# Antibody Fv design against a Myxococcota DUF1883 domain-containing protein

Target sequence: MSDSVFKIECGPLSSVVVEMIGSAANVLVVDWNNLQNYRRGGTVRHLGGFYKQSPAVFRPGAGDWYVIVNSTGRTRASVSVRG

Starting Fv, with the heavy chain (HC) and light chain (LC) each numbered sequentially: VH: DVQLQESGPSLVKPSQTLSLTCSVTGDSVSSNEWSWIRKFPGNRLEYMGFVFQGGSTGYNPSLKSRISITRDTSKNQYYLDLNSVTTEDTATYYCANQDYEYWGQGTLVTVSA VL: DIVLTQSPATLSVTPGNSVSLSCRASQSVGELFHWYQQKSHESPRLLIKYASQSVSGIPSRFSGSGSGTDFTLSINSVETEDFGMYFCQQIYSSSITFGGGTKLEIK

Structure prediction before any mutation:
Amino acid sequence: MSDSVFKIECGPLSSVVVEMIGSAANVLVVDWNNLQNYRRGGTVRHLGGFYKQSPAVFRPGAGDWYVIVNSTGRTRASVSVRG
Amino acid sequence: DVQLQESGPSLVKPSQTLSLTCSVTGDSVSSNEWSWIRKFPGNRLEYMGFVFQGGSTGYNPSLKSRISITRDTSKNQYYLDLNSVTTEDTATYYCANQDYEYWGQGTLVTVSA
Amino acid sequence: DIVLTQSPATLSVTPGNSVSLSCRASQSVGELFHWYQQKSHESPRLLIKYASQSVSGIPSRFSGSGSGTDFTLSINSVETEDFGMYFCQQIYSSSITFGGGTKLEIK
Repeated sequence: MSDSVFKIECGPLSSVVVEMIGSAANVLVVDWNNLQNYRRGGTVRHLGGFYKQSPAVFRPGAGDWYVIVNSTGRTRASVSVRG
Repeated sequence: DVQLQESGPSLVKPSQTLSLTCSVTGDSVSSNEWSWIRKFPGNRLEYMGFVFQGGSTGYNPSLKSRISITRDTSKNQYYLDLNSVTTEDTATYYCANQDYEYWGQGTLVTVSA
Repeated sequence: DIVLTQSPATLSVTPGNSVSLSCRASQSVGELFHWYQQKSHESPRLLIKYASQSVSGIPSRFSGSGSGTDFTLSINSVETEDFGMYFCQQIYSSSITFGGGTKLEIK
């Protein structure tokens, strides 16, 4: 039950690719404000949800984004930006 | 309980790299998010940067060209490197956790010729 | 950068009286805002998180209010141990900033 948080930078056409090994996980893509809302238990605007299979792929648009990977089991994640 | 302790030189010459260590006990350095903050003479606080749990970093834009924050999970430490220092980098340097509830005691670094 | 302006710069008070410290943000920061105390030769100490939430181990005489751009730290019945510097902080932006501080001193 731990979170992994990754900071990424995207261009307007970038894809965010989250590859996971191990247990299924929640994968959320958020801006900075919603990362803070997640941390304090507030309402979170996000992309993503629960994933049983890898990869999870997102196109959030240009900007700084934060990927939250939350798993109840053992999950190793890597996050990359393509395009 | 989590404890943080800064270590490193107290005196650095201009143009050199300031290198500090934060030793963490009571938590794994890979299980939390960690920051560096400094306090200048005159009581002005400045956020310097942050290492996220996944290992990526975020830096204060004013420092981005000179700062590096890294960690070593085997030693349970994280580090500050600040390149090309000037006397204006004289400050007390603090390490802190993500929610700022735990701070190190601070270490004064003087930059002087 | 979001500028936090603290006022007054110095506040002189007789122990037992109550005080309020002000912090104003140059743009709305919602409730993503914290207050800290720092005494001489000590590390900063988190007093109030998220504008108004209590922090474990902090005396109940400390309270926070406000949201958006205007924030207040209140100290009910100031004690001699409360003298020192007080800083506000916003975490609304990833470019985190602190206020310039208010010095609370004995009158």

All structures and binding effects described here come from computation rather than measurement.

## LC CDR3 and the target's K7

Round 1 makes the substitution LC S94->E, at a serine that packs against the target's W32. The change is computed to be favorable. Glutamate keeps that contact and adds a salt bridge to the target's K7 and a hydrogen bond to its Y66, which apparently outweigh the like charge of the nearby target D64. This variant becomes the parent sequence, the design against which new substitutions are compared.

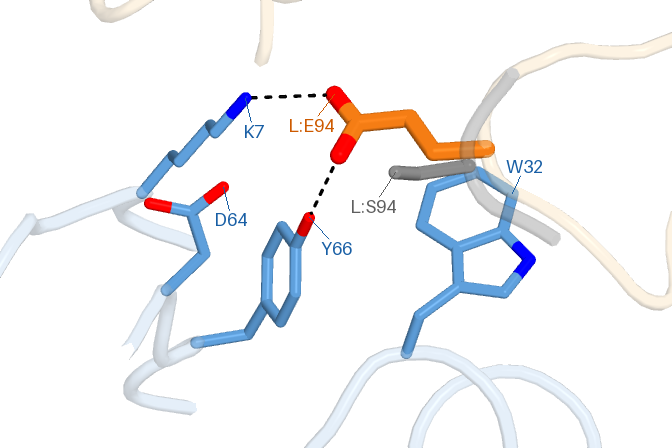
LC S94->E is shown with the old side chain in gray, the new one in orange, and target K7, W32, D64 and Y66 in blue. In every panel, a dashed line is a polar contact in that particular model; the description keeps to bonds found in a majority of the models.

## HC CDR2 and the target's N-terminal strand

Round 2 tests HC Q53->E, where the glutamine rests against the target's S4. It is predicted to be neutral, and the parent sequence stands. The glutamate hydrogen bonds to S4, touches target F6 and pairs its backbone with target V5. However, HC G54 gives up its own backbone bond to V5 and LC I96 leaves target W32, so gains and losses may cancel.

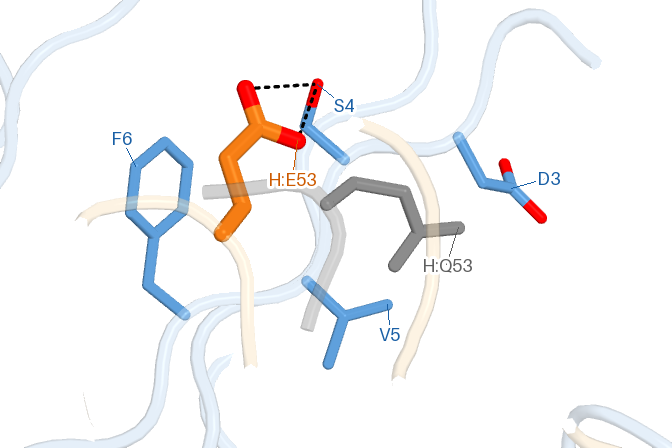
HC Q53->E is shown beside target D3, S4, V5 and F6.

## LC CDR2 and CDR3

In round 3, LC Y50->W replaces a CDR2 tyrosine lying against the target's R40. The prediction is again neutral, so tyrosine stays. Tryptophan packs on the same arginine, suggesting that either ring offers a suitable face for its flat, charged end.

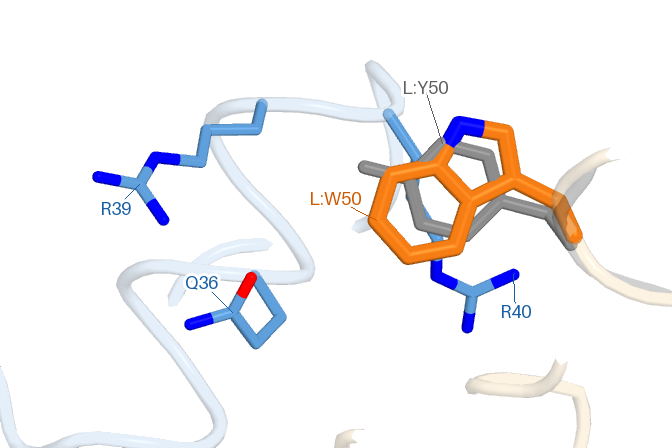
LC Y50->W is shown with target Q36, R39 and R40.

Round 4 introduces LC E94->I, at the glutamate that engages target K7, Y66 and W32. This is predicted to be strongly deleterious and is dropped. Isoleucine retains only the W32 contact, and LC L32 also comes away from target R40. Since serine and isoleucine both touch W32, glutamate's advantage probably lies in its bonds to K7 and Y66.

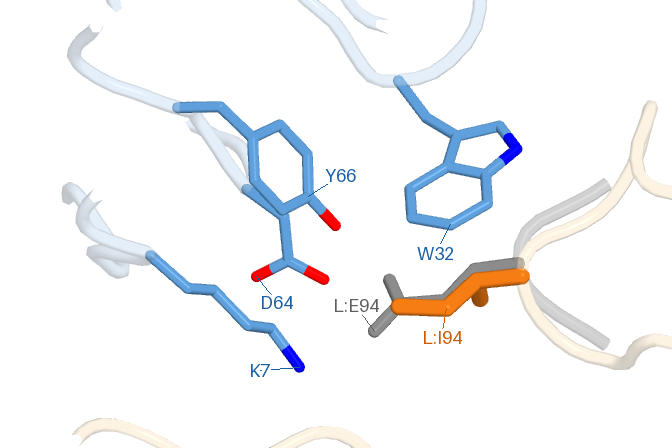
LC E94->I is shown among target K7, W32, D64 and Y66.

## HC CDR2 and the LC CDR3 contacts

Round 5 combines HC F52->L + HC Q53->E. The phenylalanine covers target V5, K7 and Y66, while the glutamine sits on target S4. Together they are predicted to be beneficial, and both enter the parent sequence. Leucine keeps the ring's partners and adds target F6, while the glutamate packs on S4 and V5 and forms a salt bridge with target R39. That bridge was absent when HC Q53->E was tried alone, so the smaller leucine may let the loop settle where glutamate can reach the arginine. Leucine's effect on its own is untested.

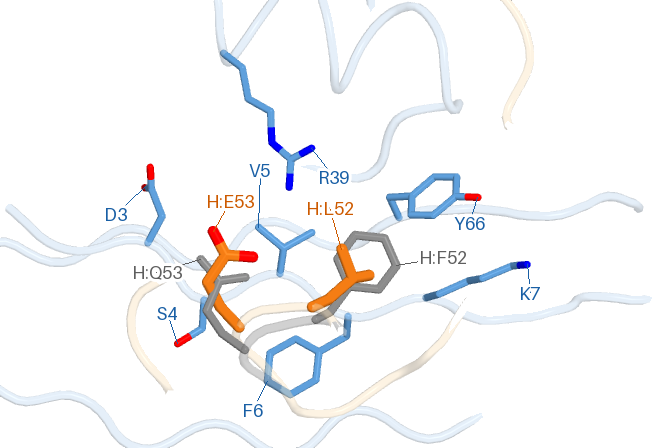
HC F52->L + HC Q53->E is shown with target D3 to K7, R39 and Y66.

In round 6, HC E53->D + LC E94->A alters the glutamates paired with target R39 and K7, respectively. The result is computed to be unfavorable, and both glutamates remain. Aspartate bonds to the backbone of target V5 but, perhaps being too short, misses R39. Alanine touches only target W32, and HC L52 and HC G54 lose their hold on V5. Either missing salt bridge could contribute.

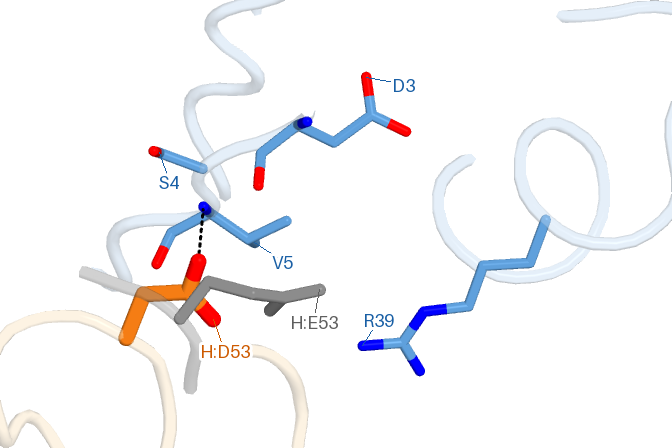
HC E53->D is shown near target D3, S4, V5 and R39.

Round 7 tries HC E53->N + LC I96->L, changing the glutamate that spans target S4, V5 and R39 and an isoleucine in contact with target W32. Computed to be highly unfavorable, the pair is set aside. Asparagine bonds to the backbone of target D3 and V5 but cannot form the salt bridge, while leucine still meets W32. The lost charge is a plausible cause, although a poorer fit of the leucine cannot be excluded.

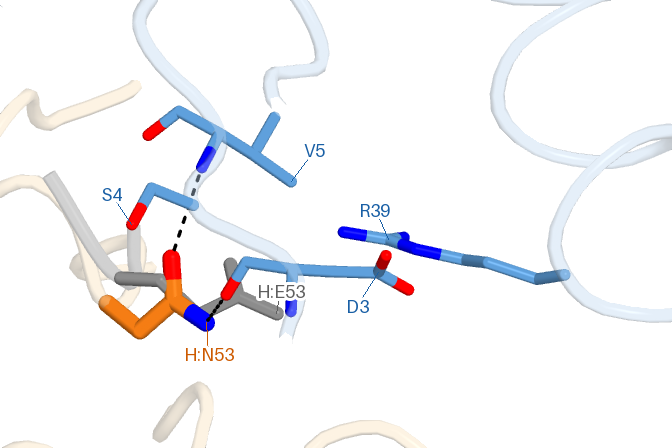
HC E53->N is shown near target D3, S4, V5 and R39.

## LC CDR1 and the target's R40

Round 8 applies LC E31->D + LC S93->K. The glutamate forms a salt bridge with target R40, and the serine only grazes target W32. This combination is computed to be favorable and becomes the parent sequence. Aspartate preserves the bridge, lysine remains at the fringe of W32, and LC L32 loses its contact with R40. These contacts do not explain the gain, and neither substitution can be credited separately.

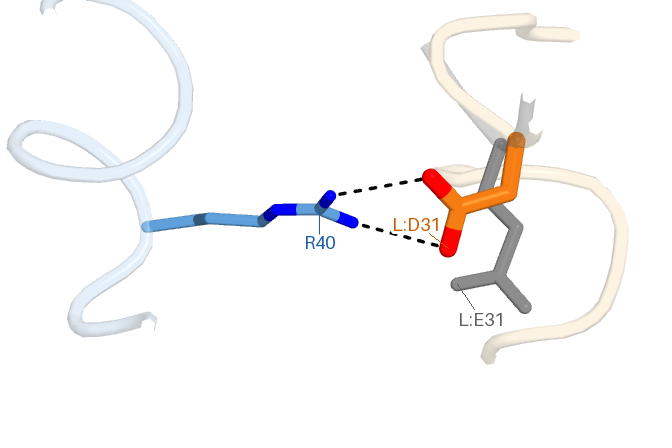
LC E31->D is shown next to target R40.

## The CDR2 loops of both chains

Round 9 brings in HC L52->I + HC S56->R. The leucine lies across target V5, F6, K7 and Y66, and the serine contacts F6 and K7, bonding to the latter's backbone. The predicted effect is strongly deleterious, so neither is kept. Isoleucine reaches only V5, while arginine keeps the K7 contacts but not F6. The bridge from HC E53 to target R39 disappears, as do the backbone bonds from HC G54 to V5 and from LC Y92 to target N33. Isoleucine's branching near the backbone may fit poorly, and arginine beside K7 may add repulsion.

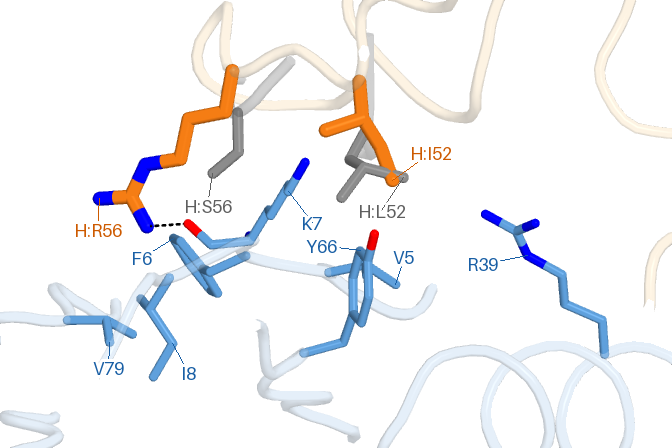
HC L52->I + HC S56->R is shown with target V5 to I8, R39, Y66 and V79.

Round 10 returns to the tyrosine against target R40 with LC Y50->I. The substitution is predicted to be deleterious, leaving the parent sequence unchanged. Isoleucine still touches R40, but the comparison with tyrosine and tryptophan suggests that an aromatic face, capable of cation-pi interaction, serves better than aliphatic bulk.

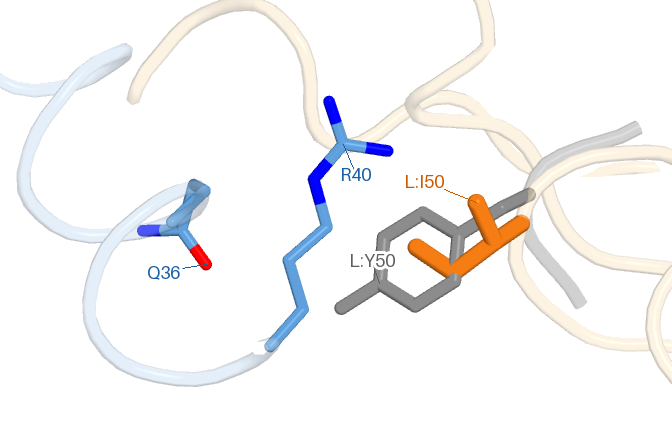
LC Y50->I is shown with target Q36 and R40.

## LC CDR1 and the target's Q36

In round 11, HC G55->F + LC L32->E replaces a glycine that skims target V5 and a leucine packed against target Q36. The pair is computed to be highly unfavorable and is discarded. The modelled complex is too uncertain for new contacts to be assigned. A ring in place of glycine could distort the loop, and a charge could be costly at a packed position, but both ideas are conjecture.

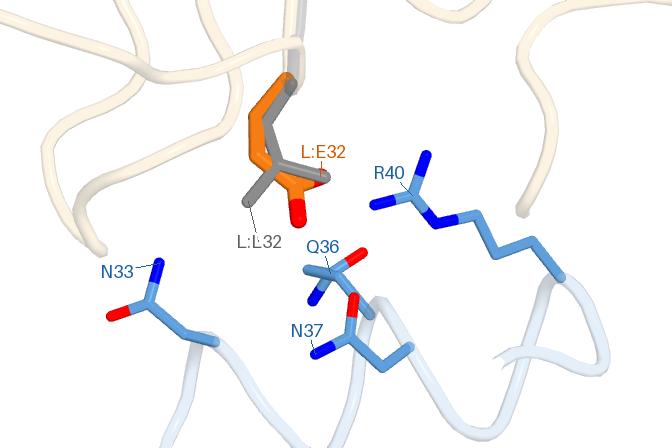
LC L32->E, overlaid on the parent sequence's pose, is shown with target N33, Q36, N37 and R40.

Round 12 pairs LC L32->V + LC E94->H, at the leucine on target Q36 and the glutamate bound to target K7 and Y66. This variant is predicted to be strongly deleterious and is not retained. It also lacks a reliable modelled placement. Losing the acid beside K7 would fit the earlier results at LC position 94, though the shorter valine may share responsibility.

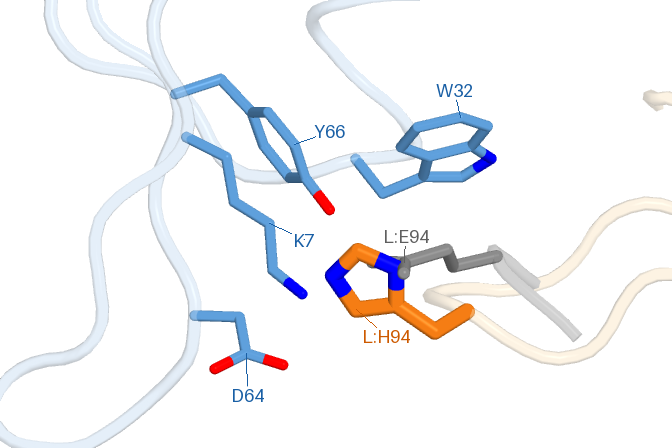
LC E94->H is shown among target K7, W32, D64 and Y66.

## Around the target's W32, R39 and R40

Round 13 makes HC Q98->Y + LC K93->W. The CDR3 glutamine packs on target R39, and the lysine lightly brushes target W32. The outcome is computed to be highly unfavorable, and the parent sequence stands. Tyrosine still meets R39, tryptophan makes only glancing contact with W32 and target N33, and LC Y92 loses its backbone bond to N33. The added bulk may displace LC CDR3, though which ring matters is unresolved.

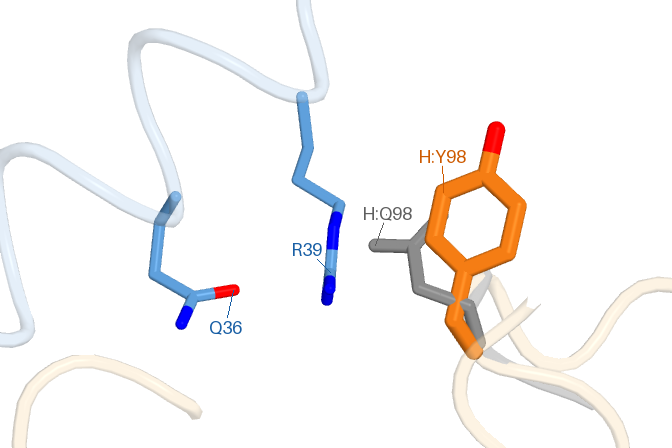
HC Q98->Y is shown with target Q36 and R39.

Round 14 tests HC E33->K + HC L52->F, at the CDR1 glutamate bridged to target R39 and the leucine covering target V5, F6, K7 and Y66. A strongly deleterious effect is predicted, and both are dropped. Lysine loses the bridge and only brushes target W32, phenylalanine trades F6 for target L35, and the bond from LC Y92 to target N33 is lost. Earlier parent sequences accommodated phenylalanine, so charge reversal near R39 is the likelier main cause.

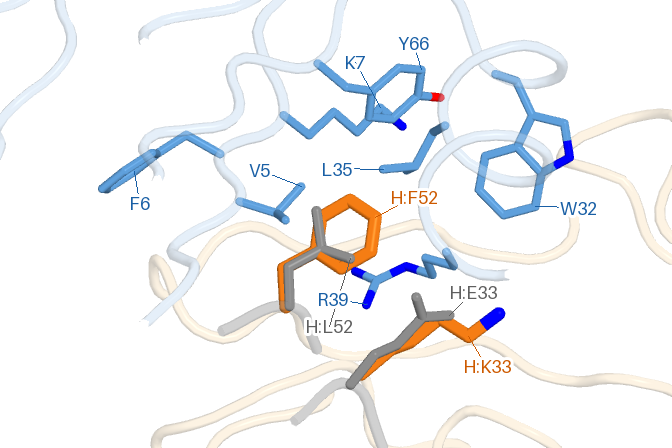
HC E33->K + HC L52->F is shown with target V5, F6, K7, W32, L35, R39 and Y66.

In round 15, LC L32->S + LC Y50->V changes the residues packed on target Q36 and R40, respectively. Together they are computed to be highly unfavorable and are not carried forward. Serine leaves Q36 and scarcely reaches R40, valine stays on R40, and LC Y92 again loses its bond to target N33. The smaller side chains probably leave this helical surface poorly covered.

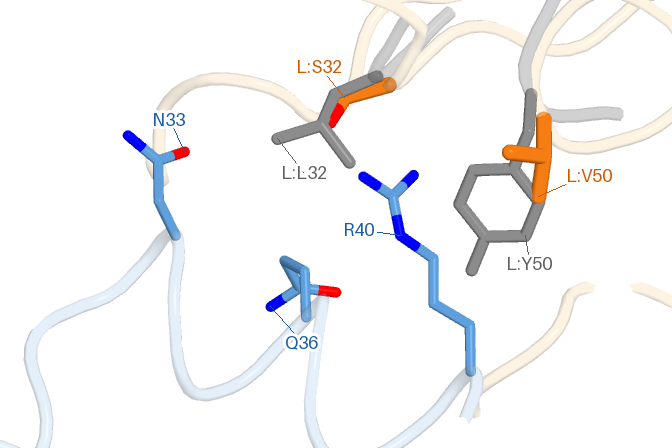
LC L32->S + LC Y50->V is shown with target N33, Q36 and R40.

Round 16 makes the single substitution HC E33->I, at the glutamate paired with target R39. It is predicted to be strongly deleterious, so glutamate stays. Isoleucine packs against R39 without offering it a countercharge, which suggests that the salt bridge itself matters.

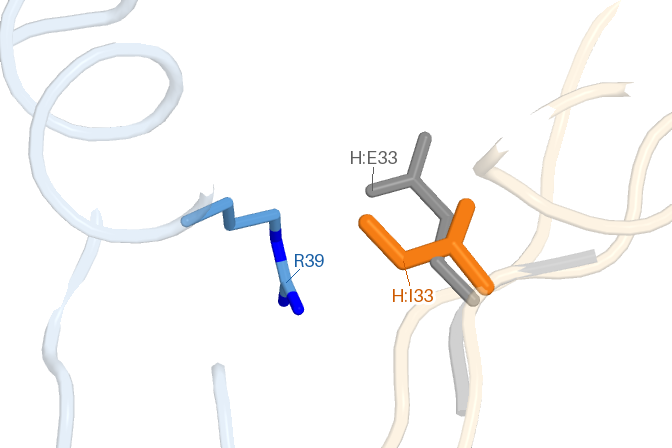
HC E33->I is shown beside target R39.

## The complete interface

The best design overall is the parent sequence from round 8, carrying HC F52->L + HC Q53->E + LC E31->D + LC S93->K + LC S94->E. Its interface is modelled with confidence, and the substitutions together are predicted to be strongly beneficial relative to the starting Fv.

Final sequence: VH: DVQLQESGPSLVKPSQTLSLTCSVTGDSVSSNEWSWIRKFPGNRLEYMGFVLEGGSTGYNPSLKSRISITRDTSKNQYYLDLNSVTTEDTATYYCANQDYEYWGQGTLVTVSA VL: DIVLTQSPATLSVTPGNSVSLSCRASQSVGDLFHWYQQKSHESPRLLIKYASQSVSGIPSRFSGSGSGTDFTLSINSVETEDFGMYFCQQIYKESITFGGGTKLEIK

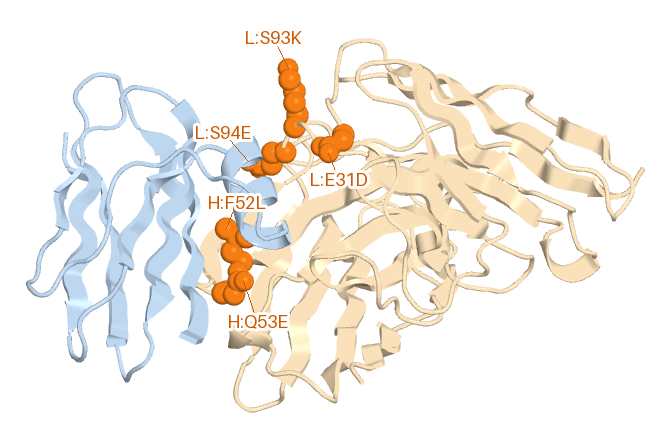
The final complex is shown with the target in pale blue, the binder in pale orange, and side chains that differ from the start as orange spheres.

## What the target wants from a binder

The predictions favor acidic partners for the target's K7, R39 and R40. The clearest evidence is for glutamate at LC 94, facing K7 and Y66, and at HC 33, facing R39. Glutamate at HC 53 also reaches R39 when accompanied by leucine at HC 52, which covers the target's V5 to K7 and Y66. Target R40 pairs with aspartate at LC 31 in the best design and is best covered by tyrosine or tryptophan at LC 50.

The favored model also keeps LC L32 on target Q36 and surrounds target W32 with HC F50, LC I96 and LC E94. Backbone bonds link HC G54 to target V5, LC I91 to W32, and LC Y92 to target N33, and the last of these is missing in several of the poorest variants.

The predictions argue against removing the acids at HC 33 and LC 94 or placing an aliphatic residue at LC 50. On evidence from paired substitutions only, they also discourage shortening HC E53, replacing LC L32, and adding bulk at HC 55, HC 56, HC 98 or LC 93.